# Fitting a minibinder to a bacterial globin

This site on a hemoglobin-like flavoprotein from Burkholderiales posed a mixed chemical problem: a cleft of aromatic and aliphatic side chains, bordered by arginines. A binder had to cover nonpolar surface while accommodating the positive charges around it. All structures and binding effects described here were computed rather than measured, and may not hold in the laboratory.

Target sequence: MTPHEIHLIRHSFNLVQPHAADTAQQFYDNLFDADPGLRALFRTDIRHQGERLMTMLAAAIRVLDDPYTLHAALRLLGRRHVGYGVQPAHYATVGAALIKTLRDGLGDAFTAEVHDAWAAMYGVVSRTMMEAAHEGAGVQTAMP

Starting minibinder, 63 residues: MIFPFDDDDIQMVKYLAVIYAKGPSKLSKEELEKFYNFFKKFAKKNKDAKKMAKLLYKYLKKQ

Here is the predicted structure of the unmutated complex.
Amino acid sequence: MTPHEIHLIRHSFNLVQPHAADTAQQFYDNLFDADPGLRALFRTDIRHQGERLMTMLAAAIRVLDDPYTLHAALRLLGRRHVGYGVQPAHYATVGAALIKTLRDGLGDAFTAEVHDAWAAMYGVVSRTMMEAAHEGAGVQTAMP
Amino acid sequence: MIFPFDDDDIQMVKYLAVIYAKGPSKLSKEELEKFYNFFKKFAKKNKDAKKMAKLLYKYLKKQ
Repeated sequence: MTPHEIHLIRHSFNLVQPHAADTAQQFYDNLFDADPGLRALFRTDIRHQGERLMTMLAAAIRVLDDPYTLHAALRLLGRRHVGYGVQPAHYATVGAALIKTLRDGLGDAFTAEVHDAWAAMYGVVSRTMMEAAHEGAGVQTAMP
Repeated sequence: MIFPFDDDDIQMVKYLAVIYAKGPSKLSKEELEKFYNFFKKFAKKNKDAKKMAKLLYKYLKKQ
């Protein structure tokens, strides 16, 4: 990721943080509207999961300029998510819900370049996590 | 990352950030013990956690 993309993500995330609880609620509403079956993966109250989401997102954004930390974290998370029942197709659904949430929450601040920066970040996140998940399954296949 | 299903997922990211920011050779004995015990908890079911626990143990034994 480029320094400019990291700047755009950090700036737009700072605009979201004062509304973190509402943002997290909107994300899960969007996610479950897109795939109601995903609700079964969450054993905890969604409000509590929303607090975890915003805390995790803040932690990940803080290390975006540290590719070694980011990569190690994403690998561990990717492997753990297999145990939660997360499937490869779920990453695409999550990405779309995240982008919709940011678009709706940021309004005019969600410019084309902010969109592209968040999409690039999510591309790194999802690819790294899915690669780690495949290695944990004992079968290494070519990823698109 | 988008699905932190429990607090351990969040703690993993926070501890990794400290480990990589300092380097394991500069972690205190107390930090090494805390991080080792945390990652060891997951090592049976997670190869990446096992690798991290082994790395931390290597530096802990040098103390």

In the starting model, the binder's N-terminal loop reached into the cleft. Its first helix lay along the target's helices, and binder Asp6, Asp7, Asp9 and Asp48 paired with the bordering arginines. Each variant was compared with the reference, meaning the best design up to that point.

## The N-terminal loop and first helix

The F5Y and I10V mutations together gave a variant predicted to be a worse binder. In the binder's loop, Phe5 had rested against target Phe42 and Tyr84, with backbone hydrogen bonds to Gln49 and Arg52. Binder Ile10, in the first helix, had touched target Arg52, Thr55 and Met56. The variant could not be placed reliably, so neither the added hydroxyl nor the shortened side chain could be singled out.

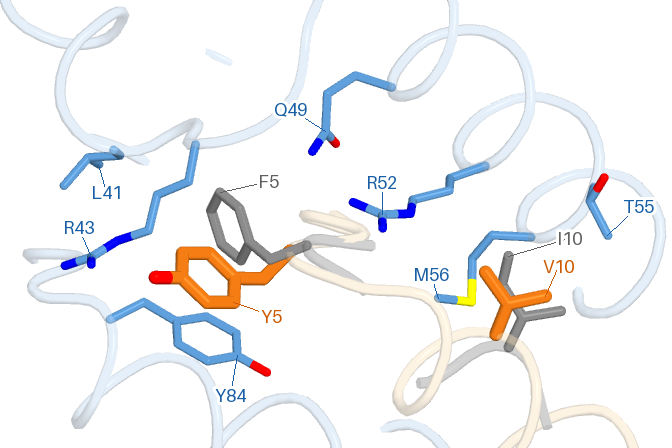
F5Y and I10V near target Gln49, Arg52 and Met56, with old side chains in gray, new ones in orange and target residues in blue. The close-ups each come from a single predicted structure, whose polar contacts are dashed; some don't hold up in repeat predictions, and the text doesn't count them.

Within the binder, M1F with M12E was predicted to decrease affinity. Met1, at the loop's tip, had contacted target Val125, while the first helix's Met12 had lain against target Arg80. One mutation stiffened a flexible side chain and the other introduced a charge, but no dependable pose emerged to show which mattered.

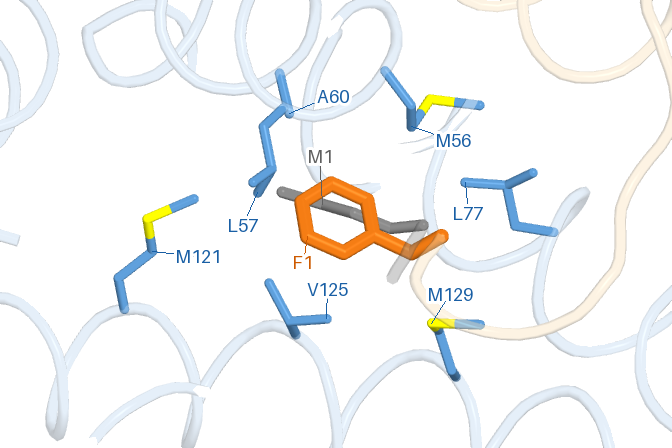
M1F among target Leu57, Val125 and Met129.

The P4D, D6Y and I10Y variant was expected to lose much of its affinity. Binder Pro4 and Ile10 had both covered target Arg52 and Met56, and binder Asp6 had formed a salt bridge with target Arg80. The new pose was again uncertain. Placing a charge on nonpolar surface, removing an ion pair and adding bulk could each have contributed.

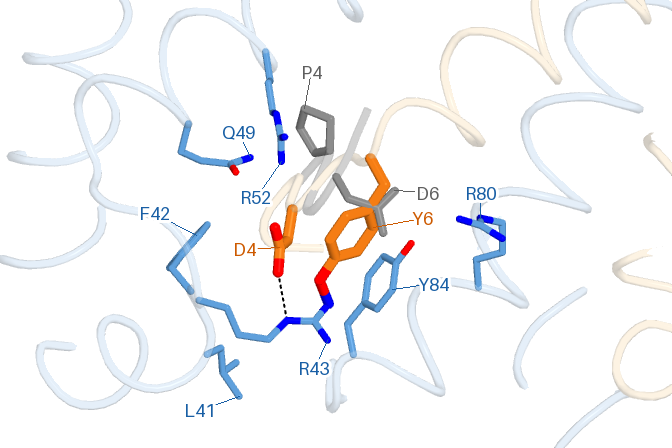
P4D and D6Y with target Phe42, Arg52, Arg80 and Tyr84.

A17I yielded a better predicted binder and became the reference. On the first helix, Ala17 had scarcely reached target Val63 and Thr69, whereas isoleucine settled against Val63, probably filling spare room with nonpolar surface. Distant contacts shifted too: binder Ile2 gained target Leu53, while binder Phe3 gained target Tyr91 but lost Phe42 and a backbone hydrogen bond to His81.

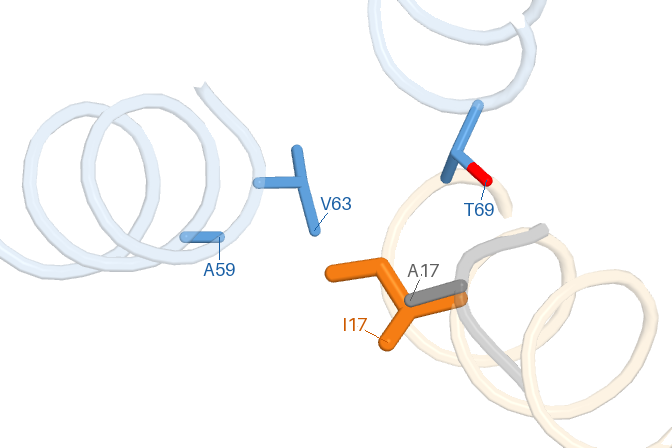
A17I beside target Ala59, Val63 and Thr69.

## The second helix

The binder's F42H mutation decreased its modelled affinity. Phenylalanine had only grazed target Arg80, and histidine formed a hydrogen bond to it. Meanwhile, binder Met1 changed partners and binder Ile2 lost target Phe27 and Val94. With this version of the loop, those changes may have outweighed the new bond.

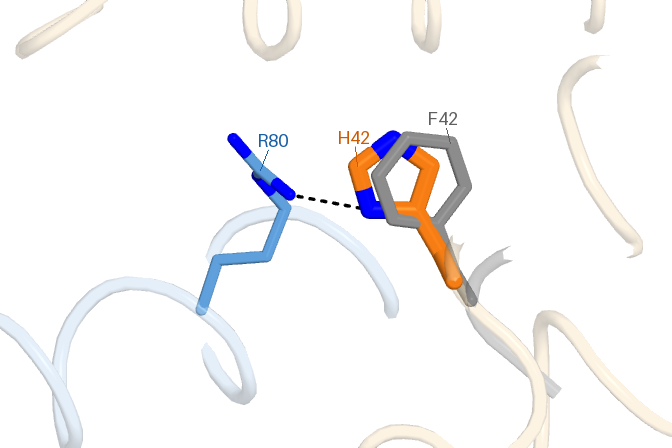
Binder mutation F42H beside target Arg80.

The F39P variant was predicted to lose affinity sharply. Binder Phe39 had only brushed target Leu76, and proline made no lasting contact, so little direct interaction was at stake. Proline lacks the amide hydrogen that a helix needs and probably disturbed the fold. Binder Lys51 also came close to the similarly charged target Arg75.

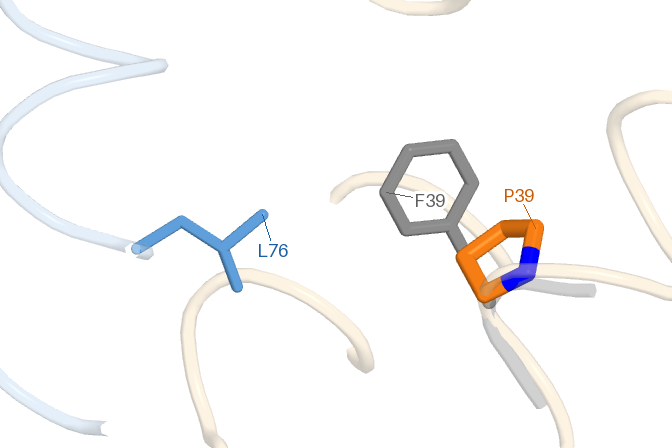
F39P near target Leu76.

## The cleft and its entrance

Combining I2M and D9Y produced a worse predicted binder. Binder Met2 kept isoleucine's contacts with target Phe27, Leu53 and Val94 but lost Leu98 and Tyr122. Binder Asp9 had made a salt bridge to target Arg80 and a hydrogen bond to Tyr84; tyrosine instead lay against target Leu76 and Arg80 and bonded to their backbone. Either the reduced packing or the lost charge could explain the decline.

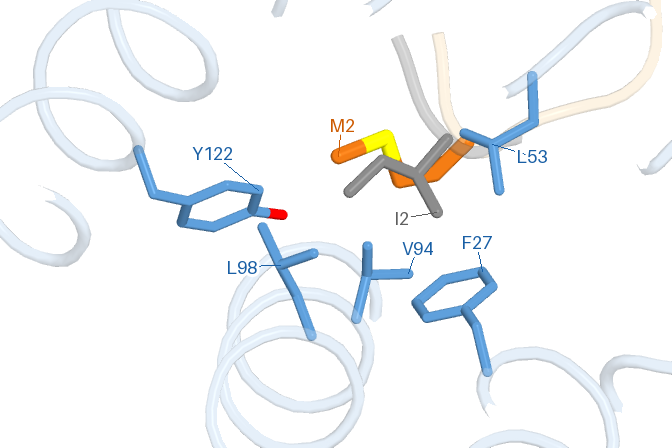
I2M among target Phe27, Leu53, Val94, Leu98 and Tyr122.

Together, I2P, P4I and I10V increased the binder's computed affinity, and all were carried forward. Binder Pro2 met target His81, Tyr91 and Met129, leaving the patch around Phe27 and Val94 that isoleucine had occupied. Binder Pro4 had by now moved against target Leu41, Phe42 and Tyr84; isoleucine kept these partners and added a backbone hydrogen bond to His81, plausibly through the amide hydrogen that proline lacks.

Binder Val10 touched target Met56 as well as Arg52, and binder Phe3 gained target Phe27, Leu31 and a backbone hydrogen bond to Tyr28. The loop seemed to have reseated as a unit, so no single mutation could take the credit.

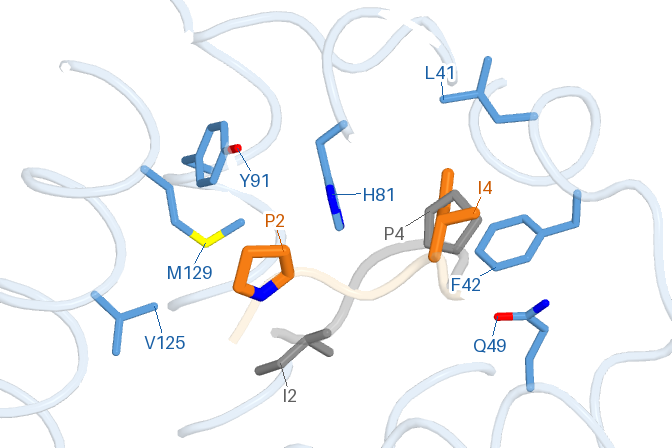
P4I and I2P with target Leu41, Phe42, His81, Tyr91 and Met129.

The F3Y, F5W and I17T variant was expected to bind far more weakly. Binder Tyr3 kept phenylalanine's contacts and added target Leu41 and a hydrogen bond to His90. However, binder Trp5 lost target Leu53, and binder Thr17 gave up target Ala59 and Val63 for a glancing contact with Arg62. The extra bond apparently could not offset the lost packing or the cost of burying a hydroxyl.

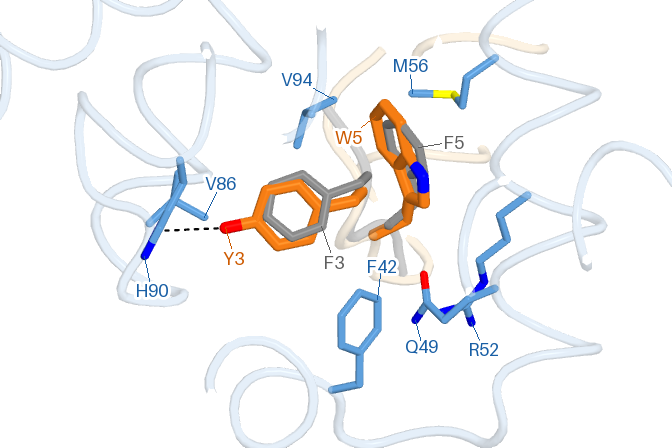
F3Y and F5W with target Phe42, Arg52, Met56 and His90.

## The helices and the arginine border

M12D made a far worse binder in the prediction. Methionine had lain against target Arg80, while aspartate formed a salt bridge with it and touched Leu76, so the contacts alone did not explain the loss. Aspartate suits helices poorly, and its charge may have been unwelcome near binder Asp6 and Asp9.

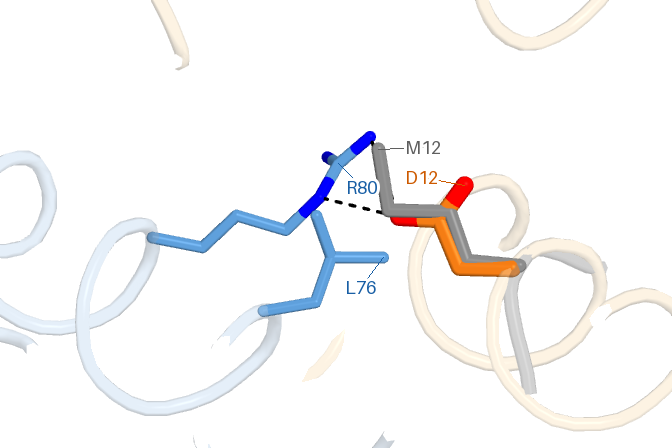
M12D beside target Leu76 and Arg80.

Within the first helix, K14E left predicted affinity about the same, and the reference stood. Lysine had skimmed target Thr55, whereas glutamate formed a salt bridge with target Arg62. Ion pairs at an interface's edge often gain little over hydration, which may have applied here.

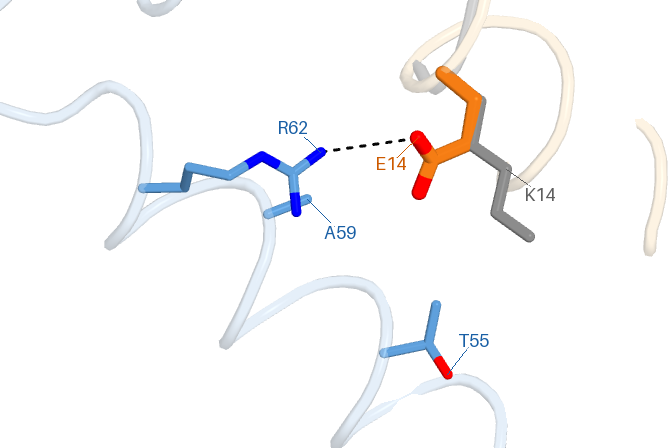
K14E near target Thr55, Ala59 and Arg62.

The Y20I variant was predicted to lose affinity. Late in the first helix, Tyr20 had spanned target Tyr68, Thr69 and Ala72. Isoleucine no longer reached Ala72, suggesting that the broad ring covered this surface better.

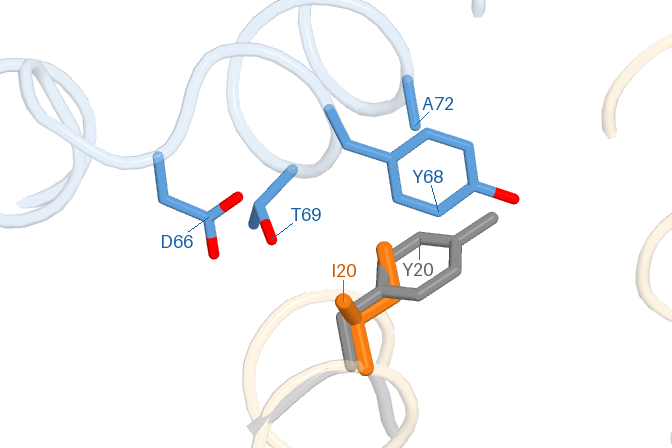
Y20I with target Tyr68, Thr69 and Ala72.

K14E paired with F38L gave a better predicted binder, and both entered the reference. Binder Glu14 again bridged to target Arg62, while position 38 in the second helix had no stable target contact before or after. Since K14E alone had been neutral, F38L appeared to matter, either independently or in combination, perhaps by adjusting how the helices packed. Binder Met12 gained target Leu76 as binder Leu16 lost it, and binder Phe42 settled onto target Arg80.

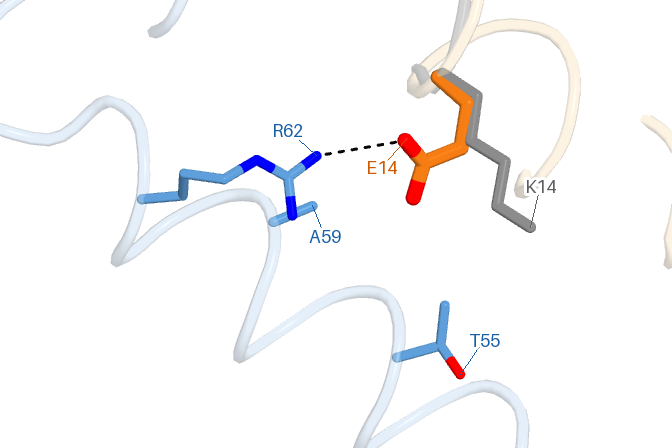
K14E with target Arg62 and neighboring Thr55 and Ala59.

In this binder, F42H increased the modelled affinity and was kept. Histidine again hydrogen-bonded to target Arg80, replacing phenylalanine's packing, and binder Asn46 gained a hydrogen bond to the backbone of target Leu76. This time the N-terminal loop lost no contacts. The reversal suggested that the mutation's value depended on the changes adopted since its earlier test.

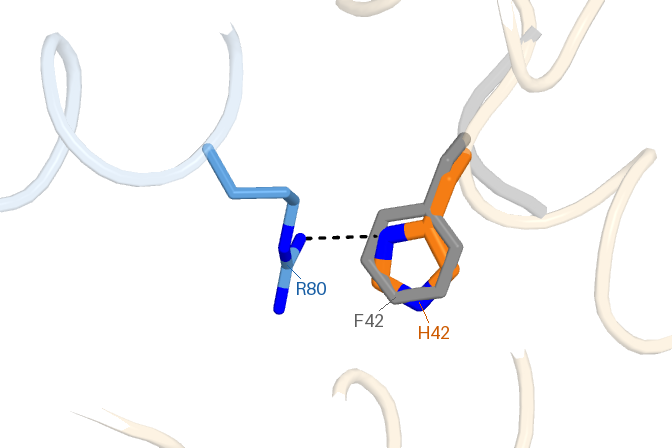
F42H on the binder, alongside target Arg80.

## The aromatic pocket and the third helix

The F3V and K47E variant was expected to lose affinity. Binder Phe3 had nestled among target Phe27, Leu31, Leu38, Phe42, His81, Val86 and Val94. Of these, valine retained only Phe27 and Phe42, though it also packed against target Tyr28 and Leu53. In the third helix, Glu47 removed a repulsion with target Arg79 but hardly touched that residue. An underfilled pocket was the likelier cause, although the mutations were not separated.

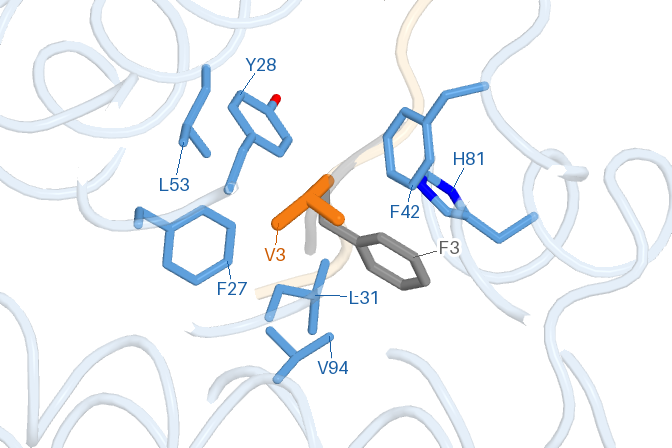
F3V among target Phe27, Tyr28, Leu31, Phe42 and Val94.

F3H alone was computed to give a worse binder. Histidine kept only target Val94 and lost the backbone hydrogen bonds to target Tyr28 and His81. Its smaller, polar ring probably suited the nonpolar pocket poorly.

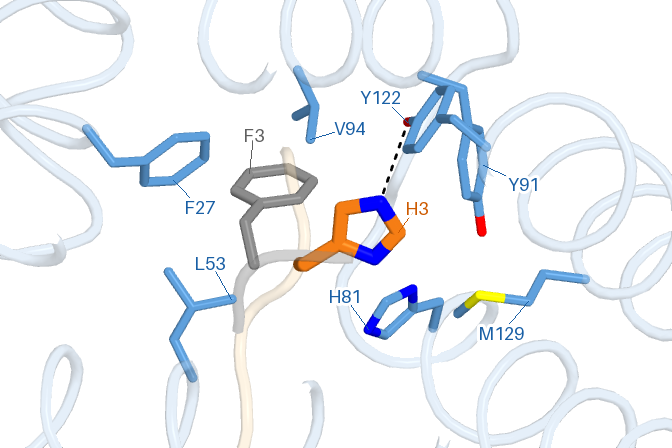
F3H with target Phe27, His81, Tyr91 and Val94.

F3W with N46D greatly decreased the binder's predicted affinity. Tryptophan also kept only target Val94, perhaps because it was too large to sit as phenylalanine had. Just before the third helix, Asp46 lost asparagine's hydrogen bond to the backbone of target Leu76 and made only faint contact with Arg79 and Arg80, despite their opposite charge. Either mutation could have contributed.

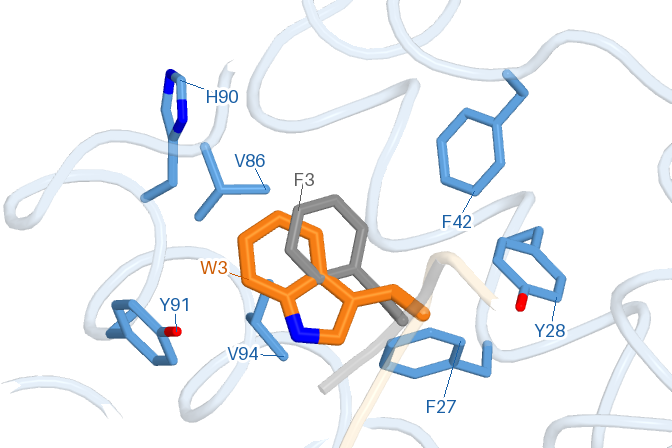
F3W with target Phe27, Phe42, His90 and Val94.

## The whole interface

The best design carried I2P, P4I, I10V, K14E, A17I, F38L and F42H. It was predicted to bind far better than the starting design, with a confidently modelled interface.

Final sequence: MPFIFDDDDVQMVEYLIVIYAKGPSKLSKEELEKFYNLFKKHAKKNKDAKKMAKLLYKYLKKQ

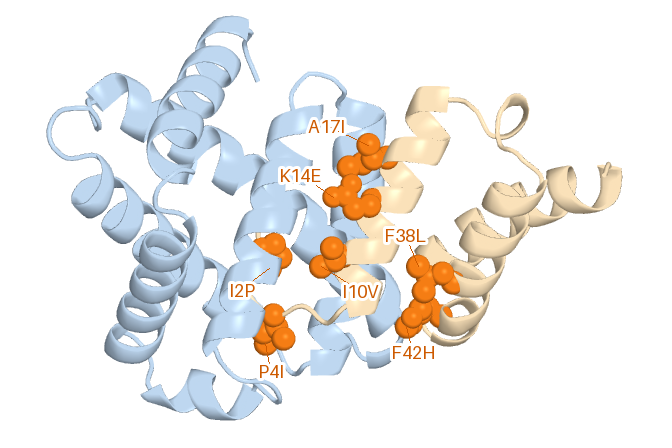
The final complex, with the target in pale blue, the binder in pale orange and side chains that differ from the start as orange spheres.

The predictions favored a nonpolar binder loop in the cleft, with Phe3 filling the aromatic pocket and Met1, Pro2, Ile4 and Phe5 packed around it. Backbone hydrogen bonds tied this loop to target Tyr28, Gln49, Arg52 and His81. Along the binder's first helix, the preferred face was hydrophobic at Val10, Met12, Val13 and Leu16, with isoleucine over alanine at position 17 and a broad ring at position 20.

At the border, the favored design kept binder Asp6 and Asp9 against target Arg80, binder Asp7 against target Arg52, and binder Asp48 against target Arg75 and Arg79. Binder Asn46 supplied a neutral hydrogen bond. Binder Glu14 improved the prediction only in company with Leu38, and His42 only in the later background.

The predictions argued against smaller, more polar or bulkier replacements for binder Phe3, an acid at position 12, and proline within the second helix. They also cautioned against judging a mutation by a new salt bridge or hydrogen bond alone, especially when nonpolar packing was lost along with it.